Interviewer: What is the target?

Designer: It is a HigA2-like helix-turn-helix domain-containing protein from Xanthomonadaceae, possibly just one domain of it. The site is mostly helical, with hydrophobic patches bordered by polar and charged side chains.

Interviewer: The target sequence is: MKTQNIYALFSSDPAEFNKQALKGKLGITLIQLIRANGWNQSAASEHLKVAQPRVSDLMRGKLDRFSIDALMELMFRAGYMFDYEFGFPDGEHAPPRLEMKLKKAML

The starting binder is this nanobody: EVKLVESGGGLVQPGGSLRLSCAASGRISYFIAVGWYRQTPGKQRDLVAGIVGNGSTNYGDSVKGRFTISRDNTKNTVYLQMNSLKPEDTAVYYCVALLFVIEDVDPNAYWGQGTQVTVSS

Predicted starting complex, target first:
């Protein structure tokens, strides 16, 4: 389904909408990384250096209790980092491009 | 396989109140924005109320001060409290959400099936 029909829901605050969308992407990614590492909540608590109730909030999708900064920090503690490339595409009116890739950090 | 399920519609007298609910069912999901639109026959769907993930709200001009949108984060449920109802509020009310389901990295829009609200003496 296209999302254009619901644009009015957030037309008064598009920046906040975009921030919430980014936070959702990071949160889902972190949940999937925890699963990919095979961590239960106790193990995730130890690796991420946060209390188990905080891990429980994350795994339940309670992302309103997390900032983007906090989610990124947890991804770093899980052993990951971002690699990115920025550039201008060919073409007079094409917007600049930012491409980000998640990679395992140096051990 | 996320579904939005509305409830709480019905027939009410002018000046009365109704509370609509919209619940997401299925896999774990995170709401970016959720709201209500309404449609009368032969017209486009109009915004009634919306709430963004941080709690910011937006209302259609004709319902400000009478309707309140709220969210229960523990249940993935959004409510529309409708007070001081007028015959002009008669419409089919649709819940709509932009949300993530776990396993999907991109959000999608979901619409409910609609619930009839009729304000009549």
């Amino acid at each position: 389904m296209k999302t254009q029909n619901i644009y009015a829901l957030f037309s008064s605050d598009p920046a906040e909408f975009n921030k919430q969308a980014l936070k959702g992407k990071l949160g889902i990614t972190l949940i999937q990384l925890i699963r990919a590492n095979g961590w239960n909540q106790s193990a995730a608590s130890e690796h991420l250096k946060v209390a188990q109730p905080r891990v429980s909030d994350l795994m339940r999708g309670k992302l309103d209790r997390f900032s983007i900064d906090a989610l990124m920090e947890l991804m770093f503690r899980a052993g990951y980092m971002f690699d990115y490339e920025f550039g201008f595409p060919d073409g007079e009116h094409a917007p600049p491009r930012l491409e980000m890739k998640l990679k395992k950090a140096m051990l | 396989e996320v579904k939005l399920v509305e409830s709480g519609g019905g027939l009410v007298q002018p000046g009365g109140s109704l509370r609509l609910s919209c619940a997401a069912s299925g896999r774990i999901s995170y709401f970016i924005a959720v709201g209500w639109y309404r449609q009368t026959p032969g017209k486009q769907r109009d915004l009634v109320a919306g709430i963004v993930g941080n709690g910011s709200t937006n209302y259609g001009d004709s319902v400000k001060g009478r309707f309140t949108i709220s969210r229960d984060n523990t249940k993935n449920t959004v409510y529309l409290q409708m007070n001081s109802l007028k015959p002009e509020d008669t419409a089919v009310y649709y819940c709509v959400a932009l949300l993530f389901v776990i396993e999907d990295v991109d959000p999608n829009a979901y619409w409910g099936q609609g619930t009839q609200v009729t304000v009549s003496s």

How do they meet?

Designer: All structures and binding effects here are computed, not measured. Numbering runs sequentially along each chain. In CDR1, Y30 hydrogen-bonds to target Q20, and I32 rests on target F17, Q20 and A21. In CDR3, F100 lies against target A21, G24, K25 and I28, while D106 forms a salt bridge with that lysine. CDR2 and the framework cover target L9 and F10.

Interviewer: The first round mutates the binder with I32→T, G53→D and N58→D. What happens?

Designer: The predicted effect is negative. No reliable pose emerges, so the new contacts are unknown. Threonine may offer target F17 and A21 too little hydrophobic surface, but either new CDR2 charge could also matter.

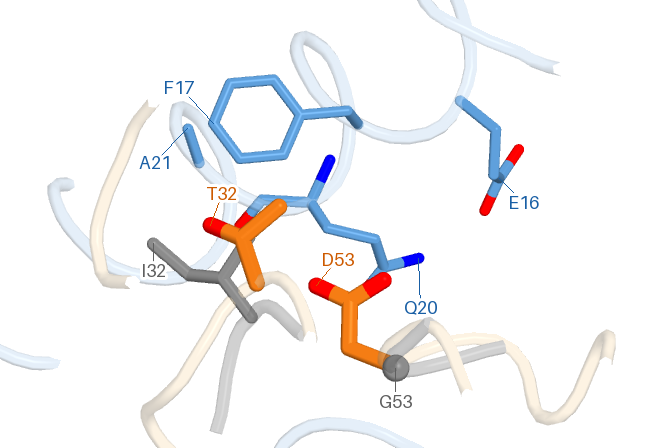
I32→T and G53→D overlaid on the earlier pose near target E16, F17, Q20 and A21, with old side chains gray, new ones orange and target residues blue. The close-ups each come from a single predicted structure, whose polar contacts are dashed; the text counts only contacts that most of the models share.

Interviewer: What about G50→Y in CDR2 with E103→Q in CDR3?

Designer: The pair is predicted to be neutral. Where glycine only grazed target L9, tyrosine meets target F10 and hydrogen-bonds to target S12. The pose shifts, however, and hydrogen bonds to the target backbone at N5 and A8 give way to others. Gains and losses may cancel.

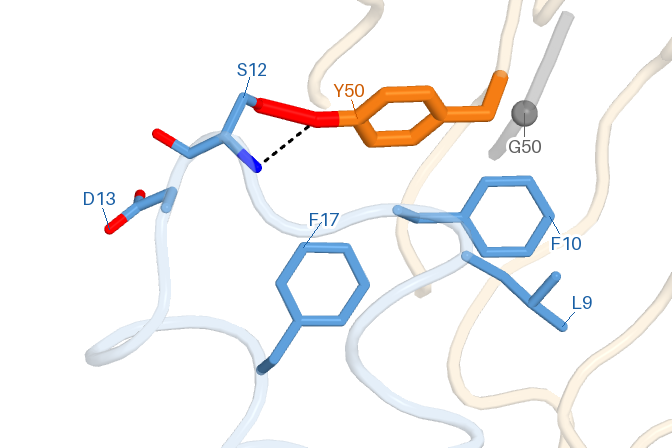
G50→Y beside target L9, F10 and S12.

Interviewer: And I32→Q, N58→E and P107→T?

Designer: Computed binding goes down, so the start remains the current lead. The pose is uncertain. The mutations may disturb I32's hydrophobic contacts or N58's hydrogen bond to the backbone of target A8; P107 had little contact to lose.

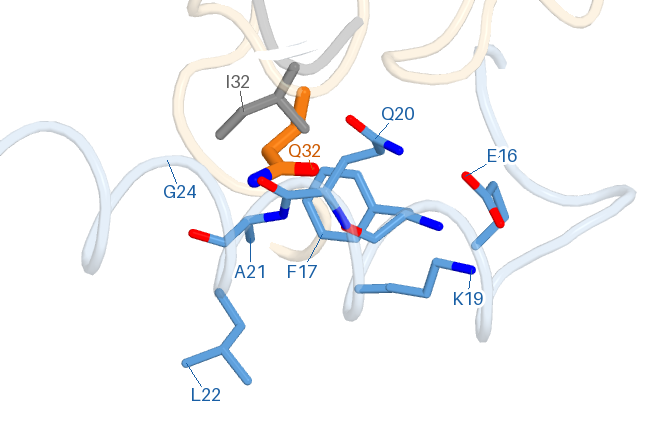
I32→Q overlaid on the earlier pose near target F17, Q20 and A21.

Interviewer: What does S29→F do in CDR1?

Designer: Predicted affinity is far higher, and this becomes the current lead. Serine had no stable contact, whereas phenylalanine settles against target G27, I28, I31, G61 and L63. Glycines leave the backbone exposed, so this patch probably offers a flat ring both room and hydrophobic neighbours.

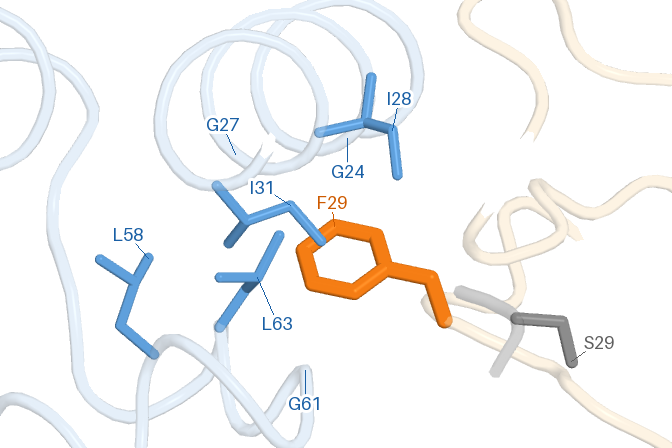
S29→F among target G27, I28, I31, G61 and L63.

Interviewer: On that lead, how do A33→V, D106→Q and A109→F fare?

Designer: They are predicted to impair binding. Position 33 trades target F10 for L9 and F17, and binder F109 reaches target I6. But the salt bridge to target K25 becomes a hydrogen bond, and binder V105 loses its backbone bond to the same lysine, which may outweigh the added packing.

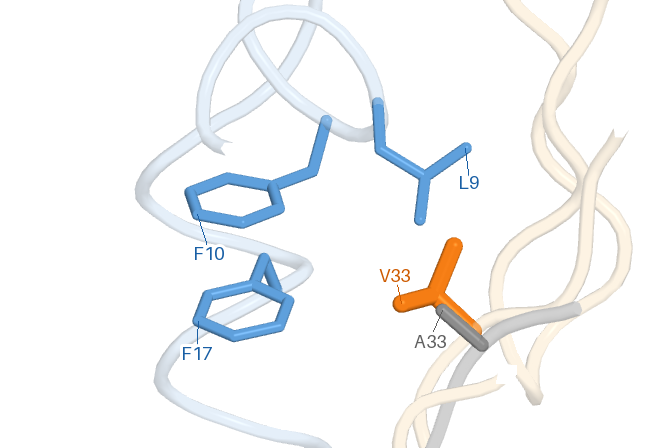
A33→V near target L9, F10 and F17.

Interviewer: Next are Y30→L, G35→W and E103→L.

Designer: The predicted effect is strongly negative, with no dependable pose. Leucine cannot reproduce Y30's side-chain hydrogen bonding, and tryptophan may not fit at binder position 35, where glycine had no regular target contact. The causes cannot be separated.

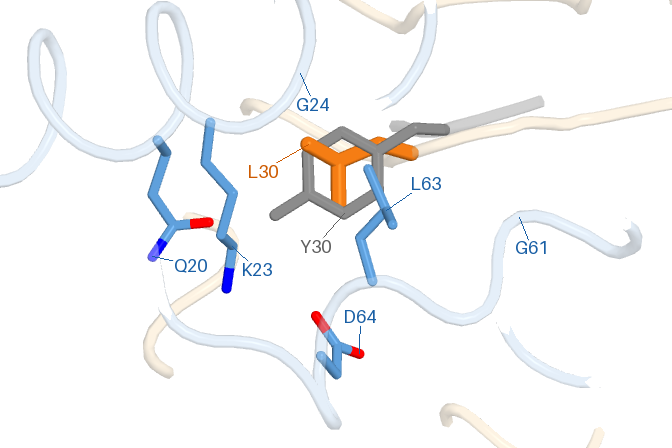
Y30→L near target Q20, G24 and L63.

Interviewer: What about G50→V with I102→T?

Designer: Computed binding goes down sharply. In the lead, G50 makes no lasting contact and I102 bonds to target Q32 through its backbone, which threonine could also do. The variant cannot be placed reliably, and the contacts do not explain the drop.

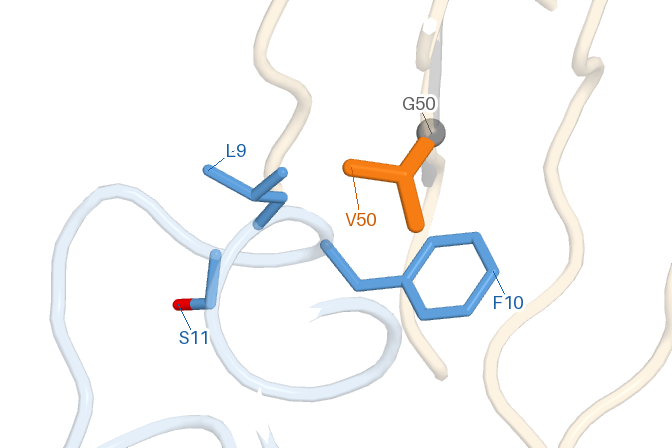
G50→V overlaid on the earlier pose near target L9, F10 and S11.

Interviewer: And F29→S, V96→A and V105→I?

Designer: That is predicted to be highly deleterious. Of the ring's contacts, serine keeps only target I28. In CDR3, A96 picks up target I6 and I105 reaches target I28 and T29, apparently too little to compensate.

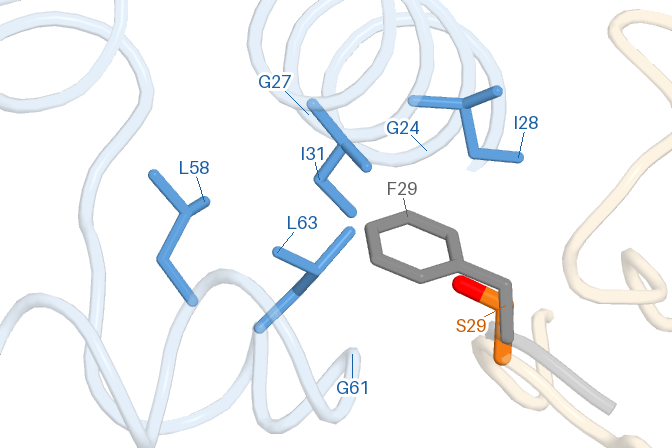
F29→S beside target G27, I28, I31 and L63.

Interviewer: What does G53→L do alone?

Designer: Predicted affinity is lower. Glycine and leucine both merely brush target Q20, so the contacts give no reason for it.

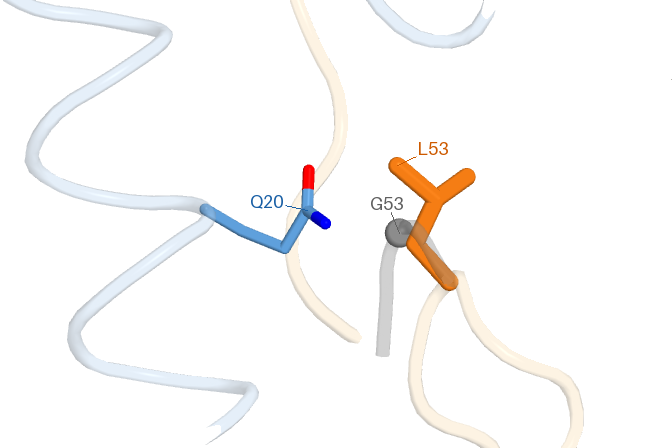
G53→L beside target Q20.

Interviewer: How about F29→V with L98→G?

Designer: These are predicted to impair binding. Valine is hydrophobic but short, and retains only target I28. In CDR3, glycine gives up leucine's contact with target F17. Either loss could contribute.

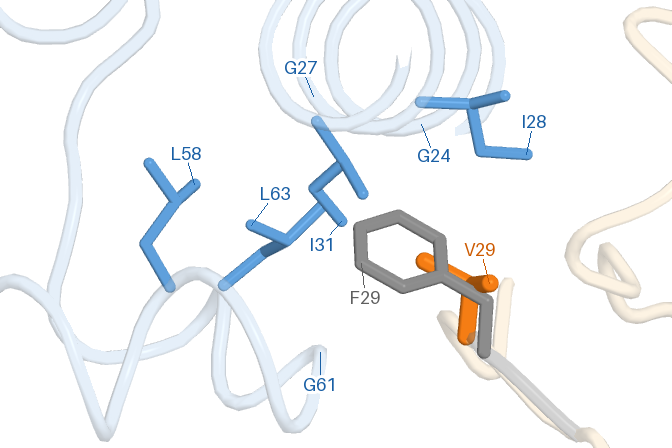
F29→V near target I28, I31, G61 and L63.

Interviewer: Then F29→T, V96→R and D104→W?

Designer: Predicted affinity is much lower. The pose shifts, and threonine holds none of the ring's contacts. Binder R96 gains a hydrogen bond to the backbone of target Q4, while W104 hardly engages. The vacated patch is a likely cause.

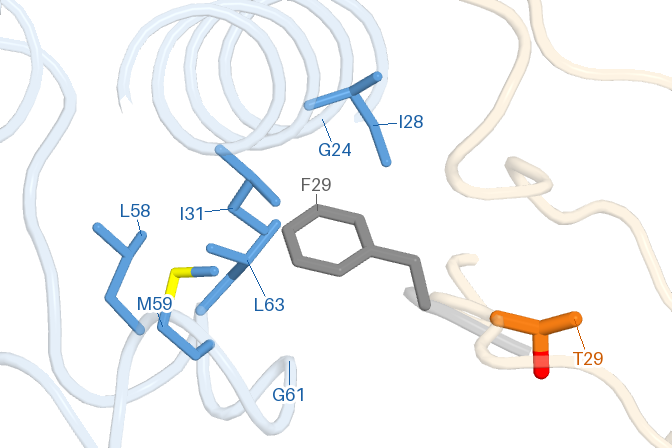
F29→T near target I28, I31, G61 and L63.

Interviewer: What happens with I102→V?

Designer: Computed binding is essentially unchanged, and the lead keeps isoleucine. The hydrogen bond to target Q32 survives, as one would expect of a bond made by the binder's backbone.

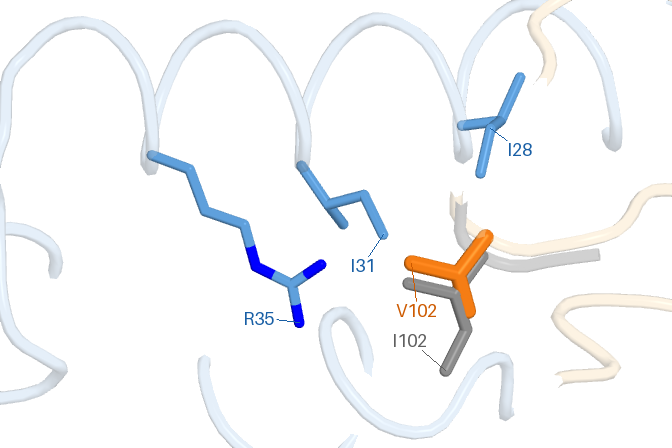
I102→V near target I28, I31 and R35.

Interviewer: And N54→G with E103→D?

Designer: The predicted effect is positive, and both enter the current lead. In CDR2, glycine surrenders asparagine's hydrogen bond to target E16. In CDR3, glutamate only skimmed target Q32, but the shorter aspartate forms a salt bridge with target R35. Better charge placement may explain the gain, though neither mutation appears alone.

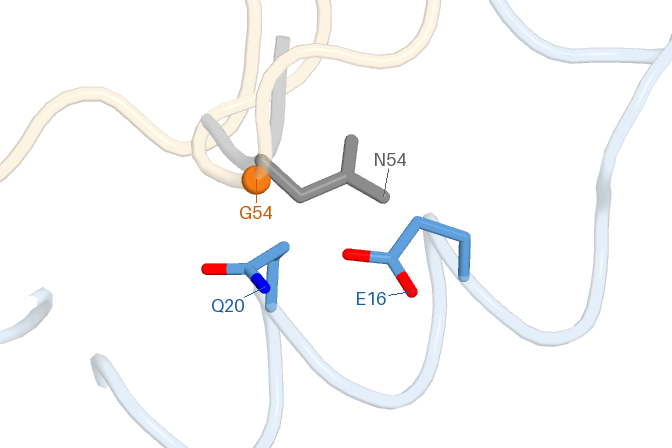
N54→G beside target E16 and Q20.

Interviewer: Within CDR1, what about F29→Q, Y30→W and I32→V?

Designer: They are predicted to be strongly deleterious. V32 keeps isoleucine's partners, and W30 still lies on target G24 and L63, now bonding to the backbone of target Q20. Glutamine retains only target I28, making position 29 the main suspect.

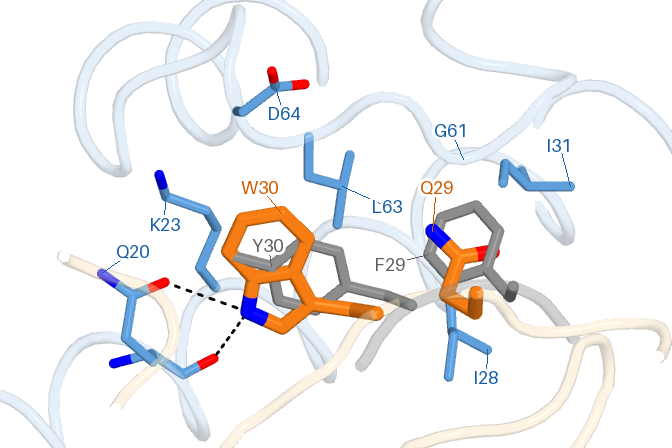
F29→Q and Y30→W near target Q20, I28, I31 and L63.

Interviewer: How do Y30→S and G53→Q compare with the lead?

Designer: They are predicted to be neutral and are not kept. Serine still meets target L63 but loses target Q20 and G24. Glutamine now leans on that Q20 and hydrogen-bonds to target D64, perhaps making up the difference.

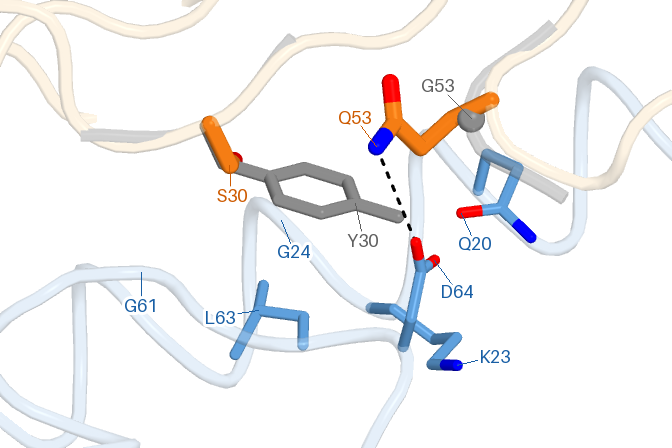
Y30→S and G53→Q near target Q20, L63 and D64.

Interviewer: And S56→N in CDR2?

Designer: Predicted affinity stays about level, so serine remains. Both small polar side chains hydrogen-bond to target D13, and asparagine's extra contact with target E16 brings no evident benefit.

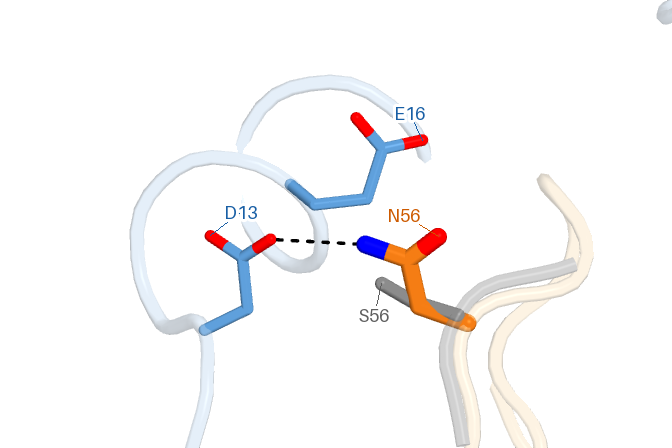
S56→N beside target D13 and E16.

Interviewer: What follows from F29→H, I32→F and V105→L?

Designer: Computed binding goes down a long way. F32 keeps the same partners and L105 adds contact with target I28, but histidine loses target G27 and L63. Its smaller, more polar ring may suit the patch poorly, though extra bulk at 32 could also cost.

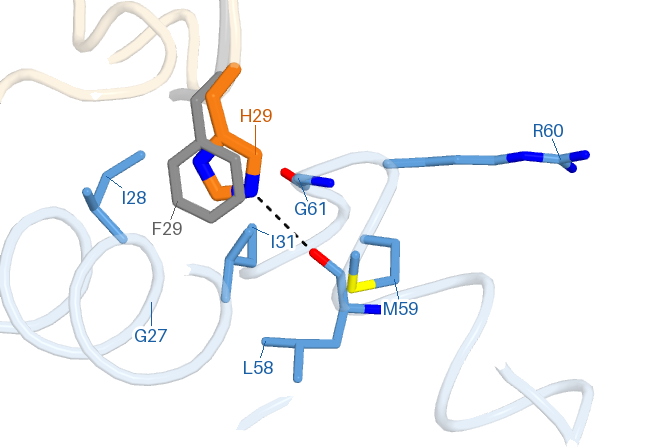
F29→H near target G27, I28, I31 and G61.

Interviewer: What about F29→Y, F31→I and V101→T?

Designer: This round is predicted to improve binding, and all three are kept. Tyrosine preserves phenylalanine's packing and adds hydrogen bonds to the backbone of target G27 and L58. Before and after, binder position 31 has no consistent contact and 101 only grazes target I28. The new hydroxyl is the likeliest contributor, although no variant isolates it.

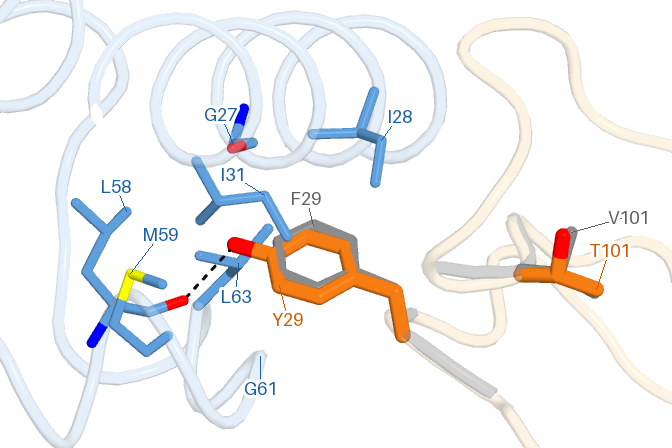
F29→Y and V101→T near target G27, I28, I31 and L58.

Interviewer: Which design is best overall?

Designer: That one, with a confidently modelled interface and far higher predicted affinity than the start. It carries S29→Y, F31→I, N54→G, V101→T and E103→D.

Its sequence is: EVKLVESGGGLVQPGGSLRLSCAASGRIYYIIAVGWYRQTPGKQRDLVAGIVGGGSTNYGDSVKGRFTISRDNTKNTVYLQMNSLKPEDTAVYYCVALLFTIDDVDPNAYWGQGTQVTVSS

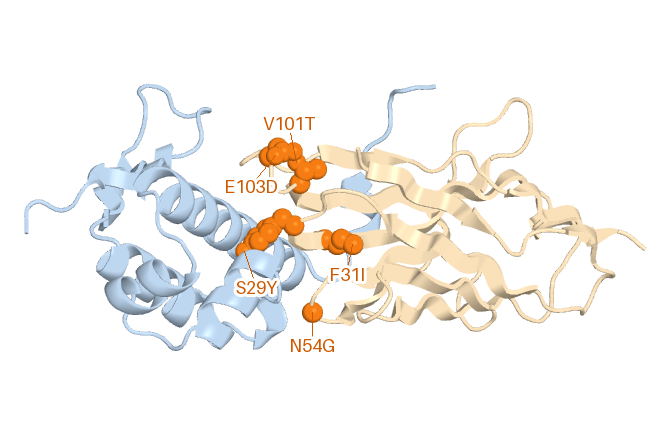
The whole final complex, with the target pale blue, the binder pale orange and side chains that differ from the start as orange spheres.

Interviewer: What does this target want from a binder?

Designer: Above all, the predictions favor phenylalanine or tyrosine at binder position 29, against target G27, I28, I31, G61 and L63, with tyrosine also bonding to the backbone. Hydrophobic I32, L98 and F100 cover the target helix from F17 to I28, while framework Y37 and L47 cover target L9.

They also favor an acid at 106 for target K25, and possibly aspartate at 103, although its bridge to target R35 is not among the final design's contacts. Serine or asparagine serves at 56, and isoleucine or valine at 102.

They disfavor leucine at 53 and, judging mostly from combined mutations, small or non-aromatic residues or histidine at 29, polar residues at 32, and glycine at 98.